Designing a minibinder against a PssE/Cps14G family glycosyltransferase

The target is a polysaccharide biosynthesis glycosyltransferase from Vibrionaceae, shown here as what may be one domain of the protein: MIKFLCTVGTTPFPSLIEYITVNFDNEVNDIFLQSAIKTNTKFIKSVDYVDNIGEYIDNYDVIVTHAGAGSIYSLLELHKKIIVVPNLERDDKHQFDISKYIEENNYGIVCWDINNLKKCIDEIEGLIFDEYEKRFFFKAEEIKGIIDND

The starting binder is a helical design of 72 residues: SDELVEEVKEVVITELRKIKASKKKISSEELEKFVLDGLQEYKEKKLSKNIKRNDYGIGIQFIFQFVEEWNQ

A model of the two together, with the target as the first chain:
């Protein structure tokens, strides 16, 4: 039985959604999909958007996520096993850069080719990752003070 | 290092000044993207020849901490 939550953030990620809906179903698996758009997911539980994705995330140890910084670092703080699927169809390269950082530090798996996602899911339970160390660089009030005194 | 942290802080302040000048209210996701775009521009202009992947990763951690605290 395969068990994971997939979240794509607020930007549509059609190729990832299609892969999951074609290659998995809930008859034999426990899969939840947050898709950013309405999709026909007859066999996969899904929502397009939810205010508190954290309540759903709590039920899953393995999270498939786009490479948004907020999603990645919040999941690492929750000690989730993550599979990062960078959305490289975007104009900027931030998801590529974040994904490289995650891979280099062994914080999770990066799925560079969506066609390999099932393999990543099958393998992740047997992998050991390095612990993410949250750093505290400053307080936001310091920066707010600087901007307000402009 | 401390120098990298101060440089990333300067990028964040620069991007926030642009937002303030525009008087536009922005979401957390928009703020993250705006500051990440600024960091990429900084990397390309000043550090592209010497930036190691860990240095860029530290900059991203800084931005995540910033966005998280800003929204409190």
């Amino acid at each position: 039985m395969i068990k994971f939550l997939c979240t794509v953030g607020t930007t549509p990620f059609p190729s990832l959604i299609e892969y999951i809906t074609v290659n998995f179903d809930n008859e034999v698996n426990d899969i939840f999909l947050q898709s950013a758009i309405k999709t026909n997911t007859k066999f996969i539980k899904s929502v397009d958007y939810v205010d508190n994705i954290g309540e759903y995330i709590d039920n899953y140890d393995v999270i498939v996520t786009h490479a948004g910084a907020g999603s990645i670092y919040s999941l690492l703080e929750l000690h989730k096993k993550i599979i990062v699927v960078p959305n490289l169809e975007r104009d900027d390269k931030h998801q590529f850069d974040i994904s490289k950082y995650i891979e280099e530090n062994n914080y999770g798996i990066v799925c560079w080719d969506i066609n390999n996602l099932k393999k990543c899911i099958d393998e992740i339970e047997g992998l050991i990752f390095d612990e993410y160390e949250k750093r505290f660089f400053f307080k936001a009030e310091e920066i707010k003070g600087i901007i307000d005194n402009d | 290092s401390d120098e990298l942290v101060e440089e990333v802080k300067e990028v964040v302040i620069t991007e926030l000044r642009k937002i303030k000048a525009s008087k536009k209210k922005i979401s957390s996701e928009e703020l993250e993207k705006f500051v990440l775009d600024g960091l990429q521009e900084y990397k390309e202009k000043k550090l592209s020849k010497n930036i190691k992947r860990n240095d860029y990763g530290i900059g991203i951690q800084f931005i995540f901490q910033f966005v998280e605290e800003w929204n409190q």

The site on the target takes in helical residues A69, Y73 and E77, a helical stretch from K93 to N105, a loop bearing Y132 through F138, and the helix from K139 to I147, with D150 beyond it. All structures and outcomes here are computed rather than measured, with the effect of each edit inferred from a predicted interface.

Edits are always to the binder. Each step is compared with the template, the best design so far. The first template is the starting binder, which cannot be placed on the target with confidence.

1. Following R53E+F64I, how does the binder compare with the template? It is predicted to bind comparably. Both positions lie in the binder's fourth helix. I64 rests against the target's A69, G70 and Y73, while E53, with its charge reversed, finds no lasting partner. These contacts bring no clear advantage, and the template stays.

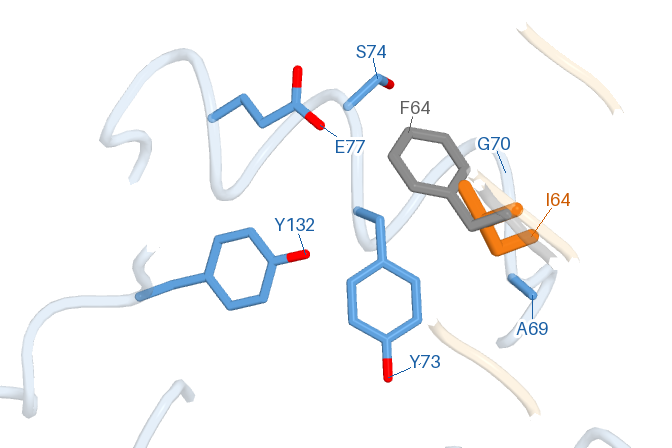
F64I beside target A69, G70 and Y73, with the old side chain gray, the new one orange and the target's residues blue. These views use one predicted model apiece and draw its polar contacts as dashes; the text follows the consensus of the predictions, so the two can differ.

2. Does E32Q improve predicted binding? No, it is roughly neutral. The edit removes a negative charge from the second helix while keeping the side chain's size. Neither version docks reliably, so there are no contacts to interpret.

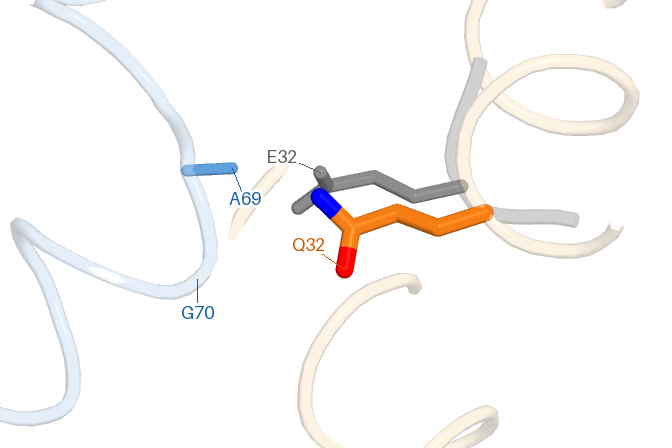
E32Q with target A69 and G70.

3. With I58L, is binding tightened or loosened? Seemingly neither, in the prediction. Leucine merely moves the branch point of a hydrophobic side chain in the fourth helix, and the binder's placement remains uncertain.

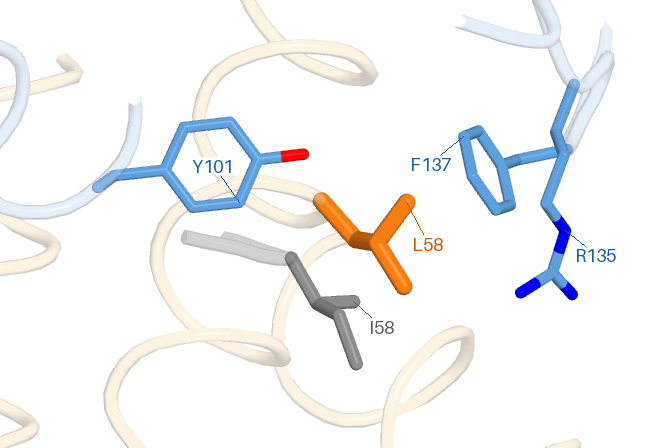
I58L with target Y101, R135 and F137.

4. Might the F64T variant be expected to bind more poorly? No, binding should be similar. A large aromatic ring gives way to a small polar group, but with neither design settled on the target, we learn little about what this position prefers.

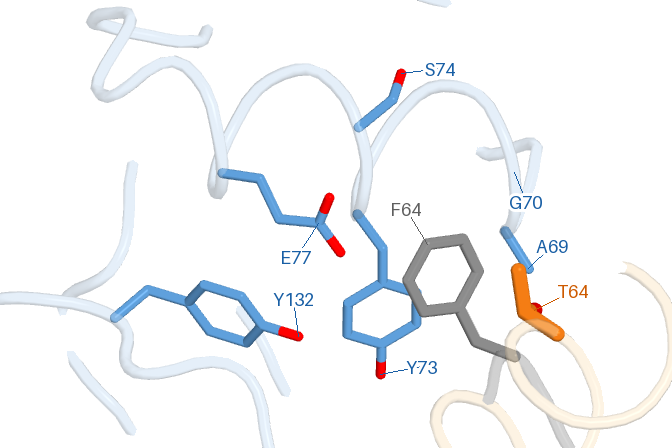
F64T with target A69, G70 and Y73.

5. After I58M, where does the binder stand? Its computed binding is about the same. Methionine is more flexible than isoleucine, yet like leucine it yields no dependable binding mode. We still have the starting sequence as our template.

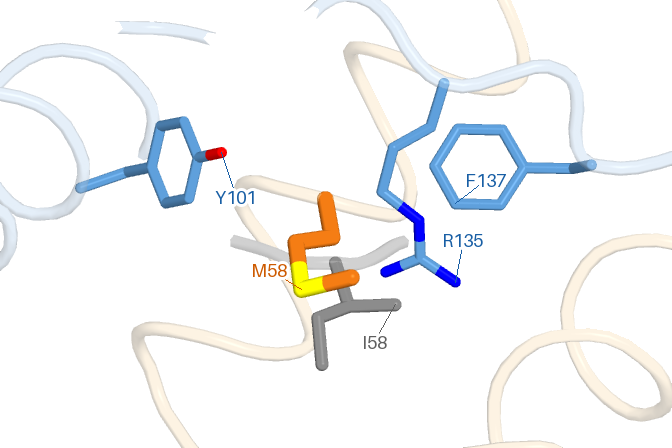
I58M with target Y101, R135 and F137.

6. Does Y56M improve predicted binding? Yes. The binder now takes a definite position, although M56, in the fourth helix, only grazes the target's D97. So light a touch hardly explains the gain. Perhaps replacing a rigid ring with a slimmer chain lets the helix seat itself. Y56M becomes the template.

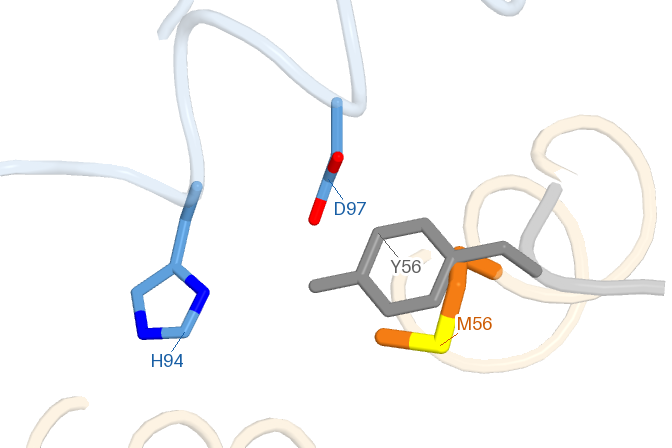
Y56M with target H94 and D97.

7. Is binding tightened or loosened by E44P+F64I? Loosened, by the look of the prediction. In the template, E44 of the second helix brushes the target's K93, and F64 lies against target A69, G70 and Y73. The variant has no reliable placement. Proline may disrupt the helix, since it lacks a backbone amide hydrogen, but we cannot separate the two edits.

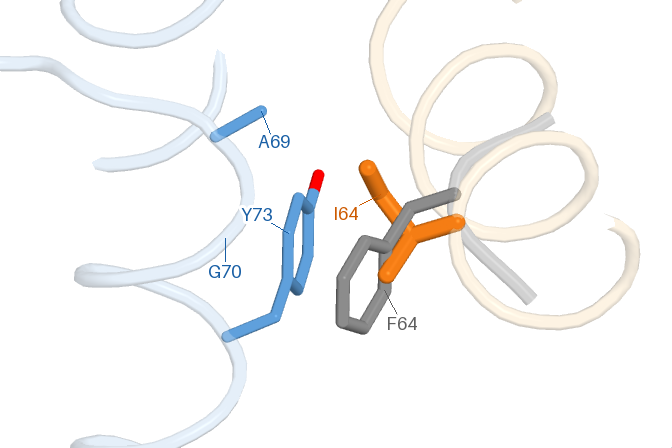
F64I with target A69, G70 and Y73.

8. Should we expect K33R to bind more poorly? No, similar binding is expected. K33, in the second helix, has no regular partner, whereas arginine forms a salt bridge with the target's D92. The binder's V5 also picks up target F138. An exposed salt bridge often adds little because water solvates both charges well, which may be the case here. The edit is not kept.

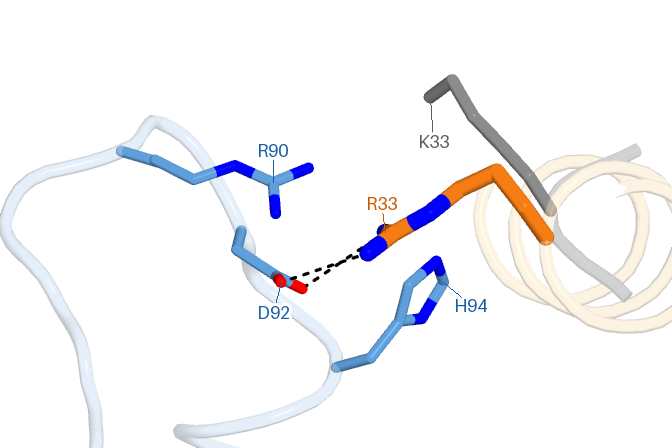
K33R with target R90, D92 and H94.

9. Following K9Q+R17D, how does the binder compare? It is predicted to bind far worse than the template. In the first helix, K9 pairs with the target's E142 and R17 with the target's D150. The edits neutralize one charge and reverse the other, and the docking becomes uncertain. This acidic stretch probably needs positive partners, though we cannot say which bridge matters more.

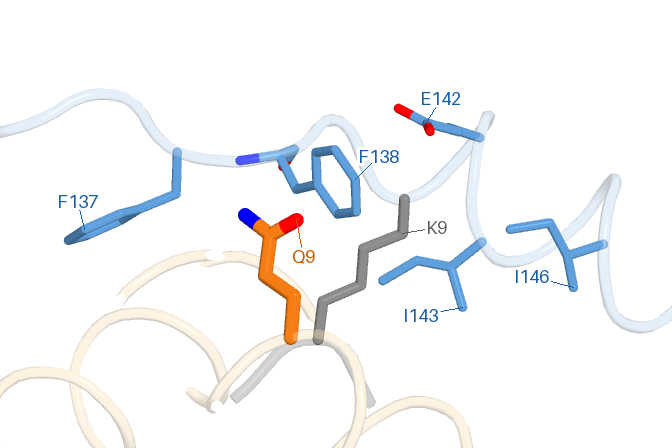
K9Q, with the variant laid onto the earlier design's pose, beside target E142, I143 and I146.

10. Does G57F improve binding? No, it makes predicted binding worse. The backbone of G57, in the fourth helix, hydrogen-bonds to the target's Y73, and with phenylalanine the binder loses its defined position. Glycine presumably allows a close approach that leaves no room for a ring.

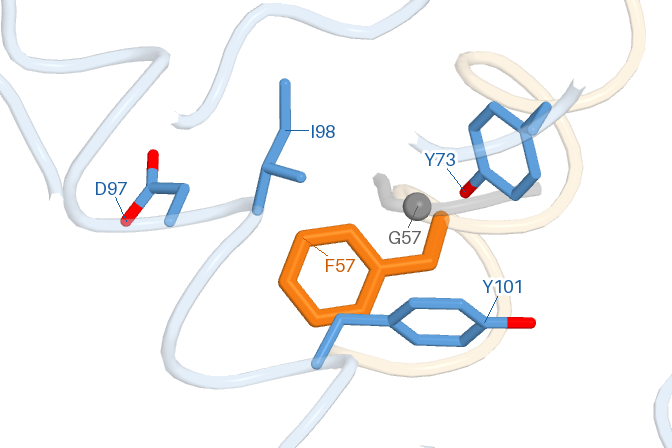
G57F with target Y73, I98 and Y101.

11. With V5Q+F64V, is binding tightened or loosened? Greatly tightened, according to the prediction. V5, in the first helix, simply rests on the target's F137. Glutamine keeps that contact, adds target K139, and hydrogen-bonds to the backbone of target F136 and F138, a good use for an amide facing a loop. V64 touches only target A69, giving up phenylalanine's contacts with G70 and Y73.

The neighbors shift as well. The binder's V8 gains target F137, I60 gains target Y73, and Q61 gains target K134, while the binder's I58 and Q61 leave target F137 and its F62 leaves target F138. New hydrogen bonds and reduced bulk could both contribute. The two edits join Y56M in the template.

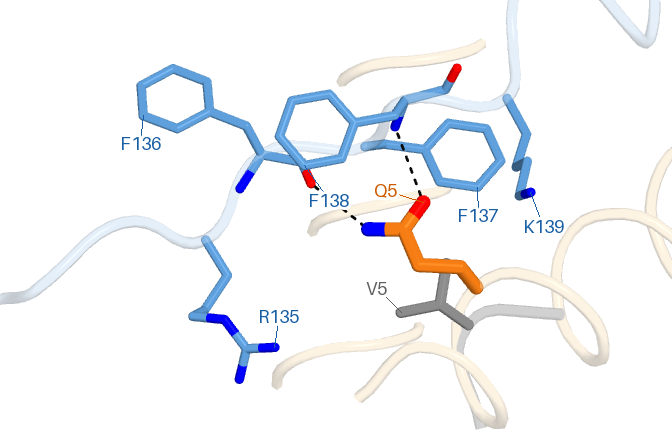
V5Q with target F136, F137, F138 and K139.

12. Might L16V+V64A be expected to bind more poorly? Yes, much poorer binding is expected. Position 16, in the first helix, still meets the target's I147, and position 64 still meets target A69, but both side chains are shorter. The binder's I60 loses target Y73, and its Q61 and Q65 lose target K134. New hydrogen bonds involving target R135 and K144 apparently do not compensate. A contact can evidently survive while the fit around it deteriorates.

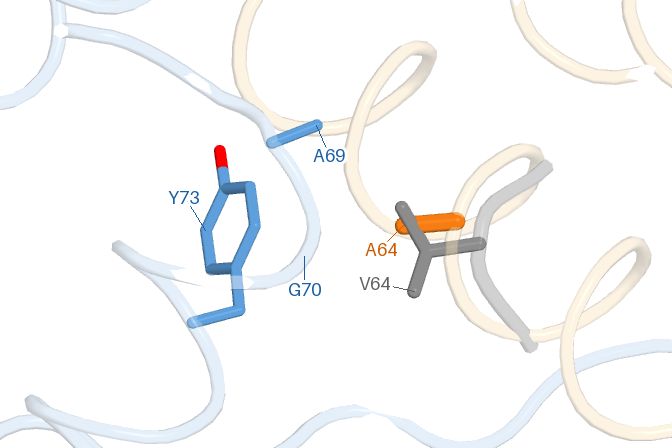
V64A with target A69, G70 and Y73.

13. How does the binder compare after I60E? Its computed binding is far worse. I60, in the fourth helix, nestles among the target's Y73, H94 and I98, and glutamate retains only Y73. Putting a charge into this largely nonpolar patch is probably costly. The first helix suffers too, with Q5, V8 and V12 each losing a contact, despite new polar links to target H94 and E104 elsewhere.

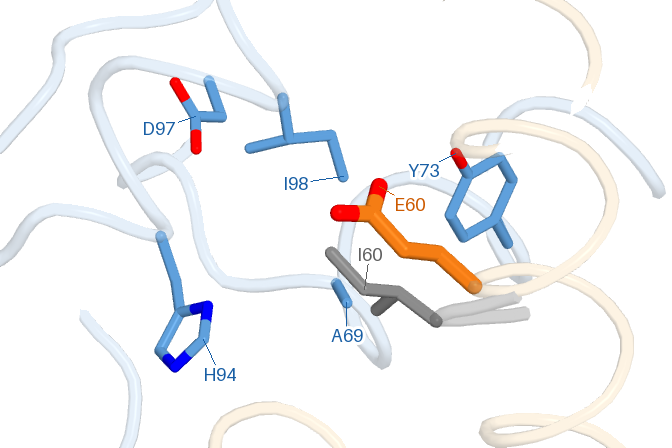
I60E with target Y73, H94 and I98.

14. Does N54E+G57F improve predicted binding? No, it makes it much worse. In the fourth helix, N54 hydrogen-bonds to the target's N105 and the G57 backbone to the target's Y73. The variant cannot be docked with confidence. G57F alone already hurt an earlier template, so it is a likely contributor, and the share of N54E is unknown.

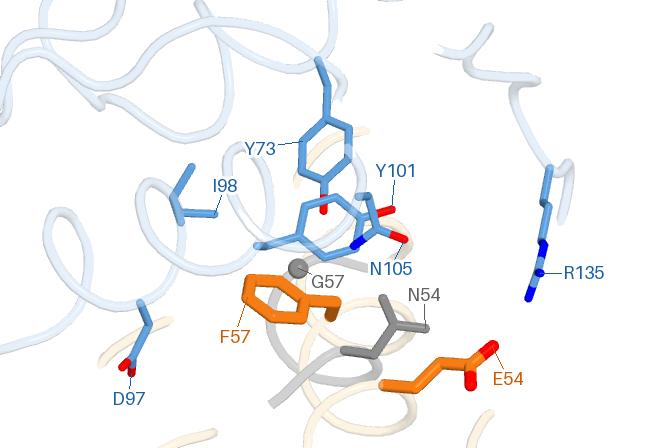
G57F and N54E with target Y73, Y101 and N105.

15. With N54K, is binding tightened or loosened? Loosened, as modelled. Lysine gives up the hydrogen bond to the target's N105 and finds no steady replacement. The binder's I60 also slips off target Y73, and its Q61 exchanges target K134 for Y132. The short, neutral amide seems better matched to this spot than a long, charged chain.

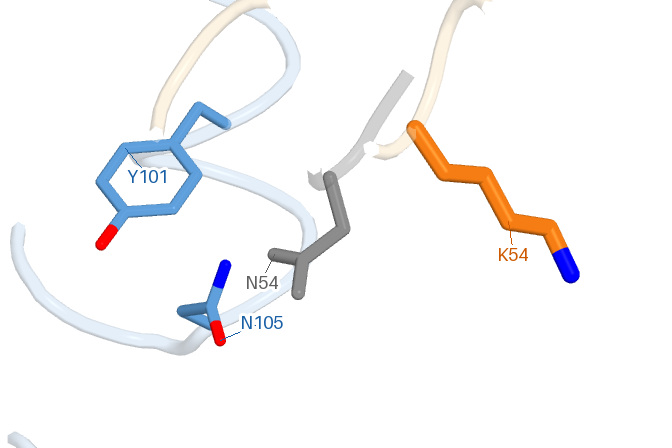
N54K with target Y101 and N105.

16. Would we expect Q61P to bind more poorly? Yes, far more poorly, in the prediction. Q61 lies against the target's Y73 and K134, and with proline no trustworthy placement remains. The edit removes that side chain and probably distorts the fourth helix in the midst of its binding face.

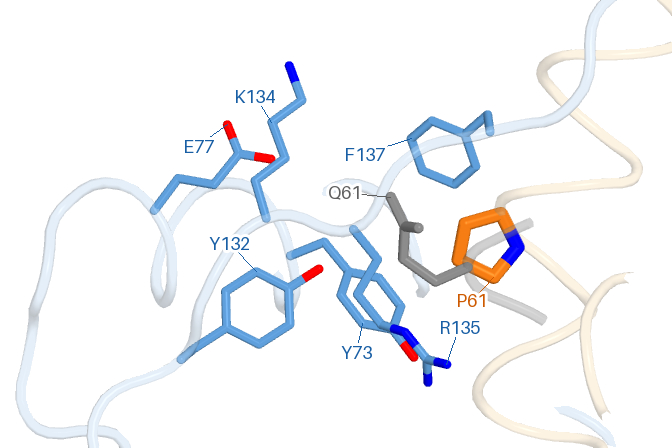
Q61P with target Y73 and K134.

17. Following F62A+V64F, how does the binder compare? It is predicted to bind worse. F62, in the fourth helix, spans the target's R135, F136 and F137, while alanine reaches only F137. Restoring F64 adds target G70 to the A69 contact, but the binder's I60 loses target Y73, and its V8 and V12 shift onto target F138. Lost loop coverage, renewed bulk at 64, or both may be responsible.

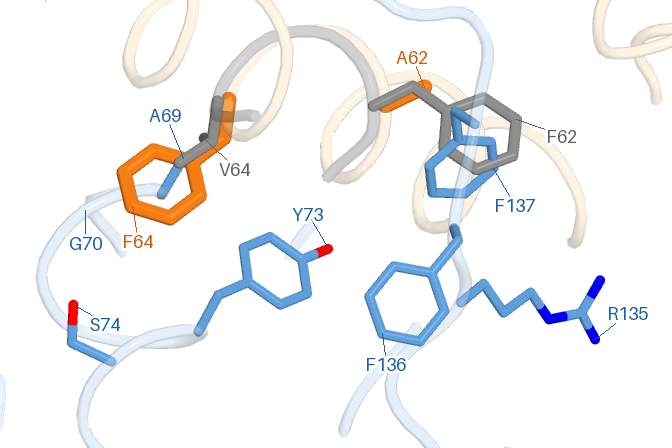
F62A and V64F with target A69, G70, R135, F136 and F137.

18. Does K9D+F62L improve predicted binding? No, it makes it far worse, and the binder's placement becomes doubtful. K9 lies along the target's K139 and I143 and forms a salt bridge with E142, which aspartate would tend to repel. Leucine, meanwhile, removes the ring that covers target R135 to F137. Either change could account for the loss.

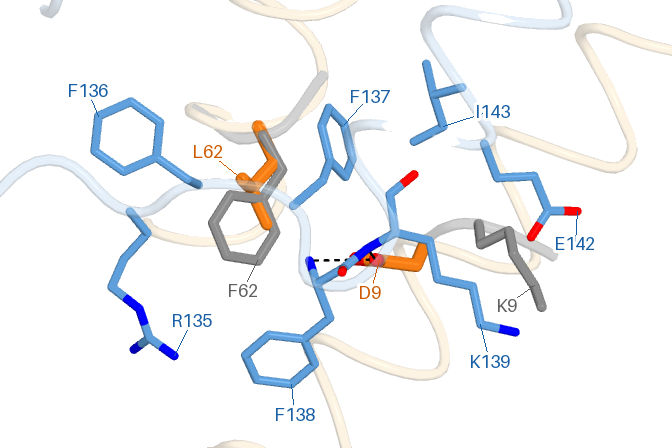
K9D and F62L with target F136, F137, E142 and I143.

The best design is that of step 11, carrying V5Q+Y56M+F64V. It has a confidently modelled interface and is predicted to bind far better than the starting binder: SDELQEEVKEVVITELRKIKASKKKISSEELEKFVLDGLQEYKEKKLSKNIKRNDMGIGIQFIVQFVEEWNQ

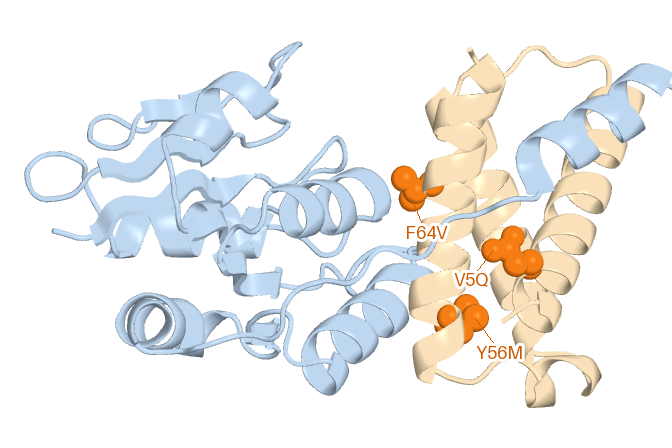
The final complex, with the target pale blue, the binder pale orange and the side chains that differ from the start as orange spheres.

What, then, does this target want? The predictions favor an interface carried mainly by the binder's first and fourth helices. The first offers Q5 to the backbone of the target's loop, hydrophobic V8, V12, I13 and L16 to target F137, I143, I146 and I147, and positive K9 and R17 to target E142 and D150. The evidence for positions 5, 9, 16 and 17 comes from paired edits, so their individual weights are uncertain.

On the fourth helix, single edits support methionine over tyrosine at 56, asparagine at 54 opposite target N105, glycine at 57 beside target Y73, a hydrophobic residue at 60, and glutamine over proline at 61. Paired edits suggest an aromatic ring at 62 and a modest hydrophobic side chain such as valine at 64. The binder's Q65, F66 and W70 extend the modelled interface, though they are untested.

The predictions argue against bulk at 57, a negative charge at 60 and proline in these helices, and, more tentatively, against stripping positive charge from 9 and 17 or shrinking 16, 62 and 64 below their final sizes.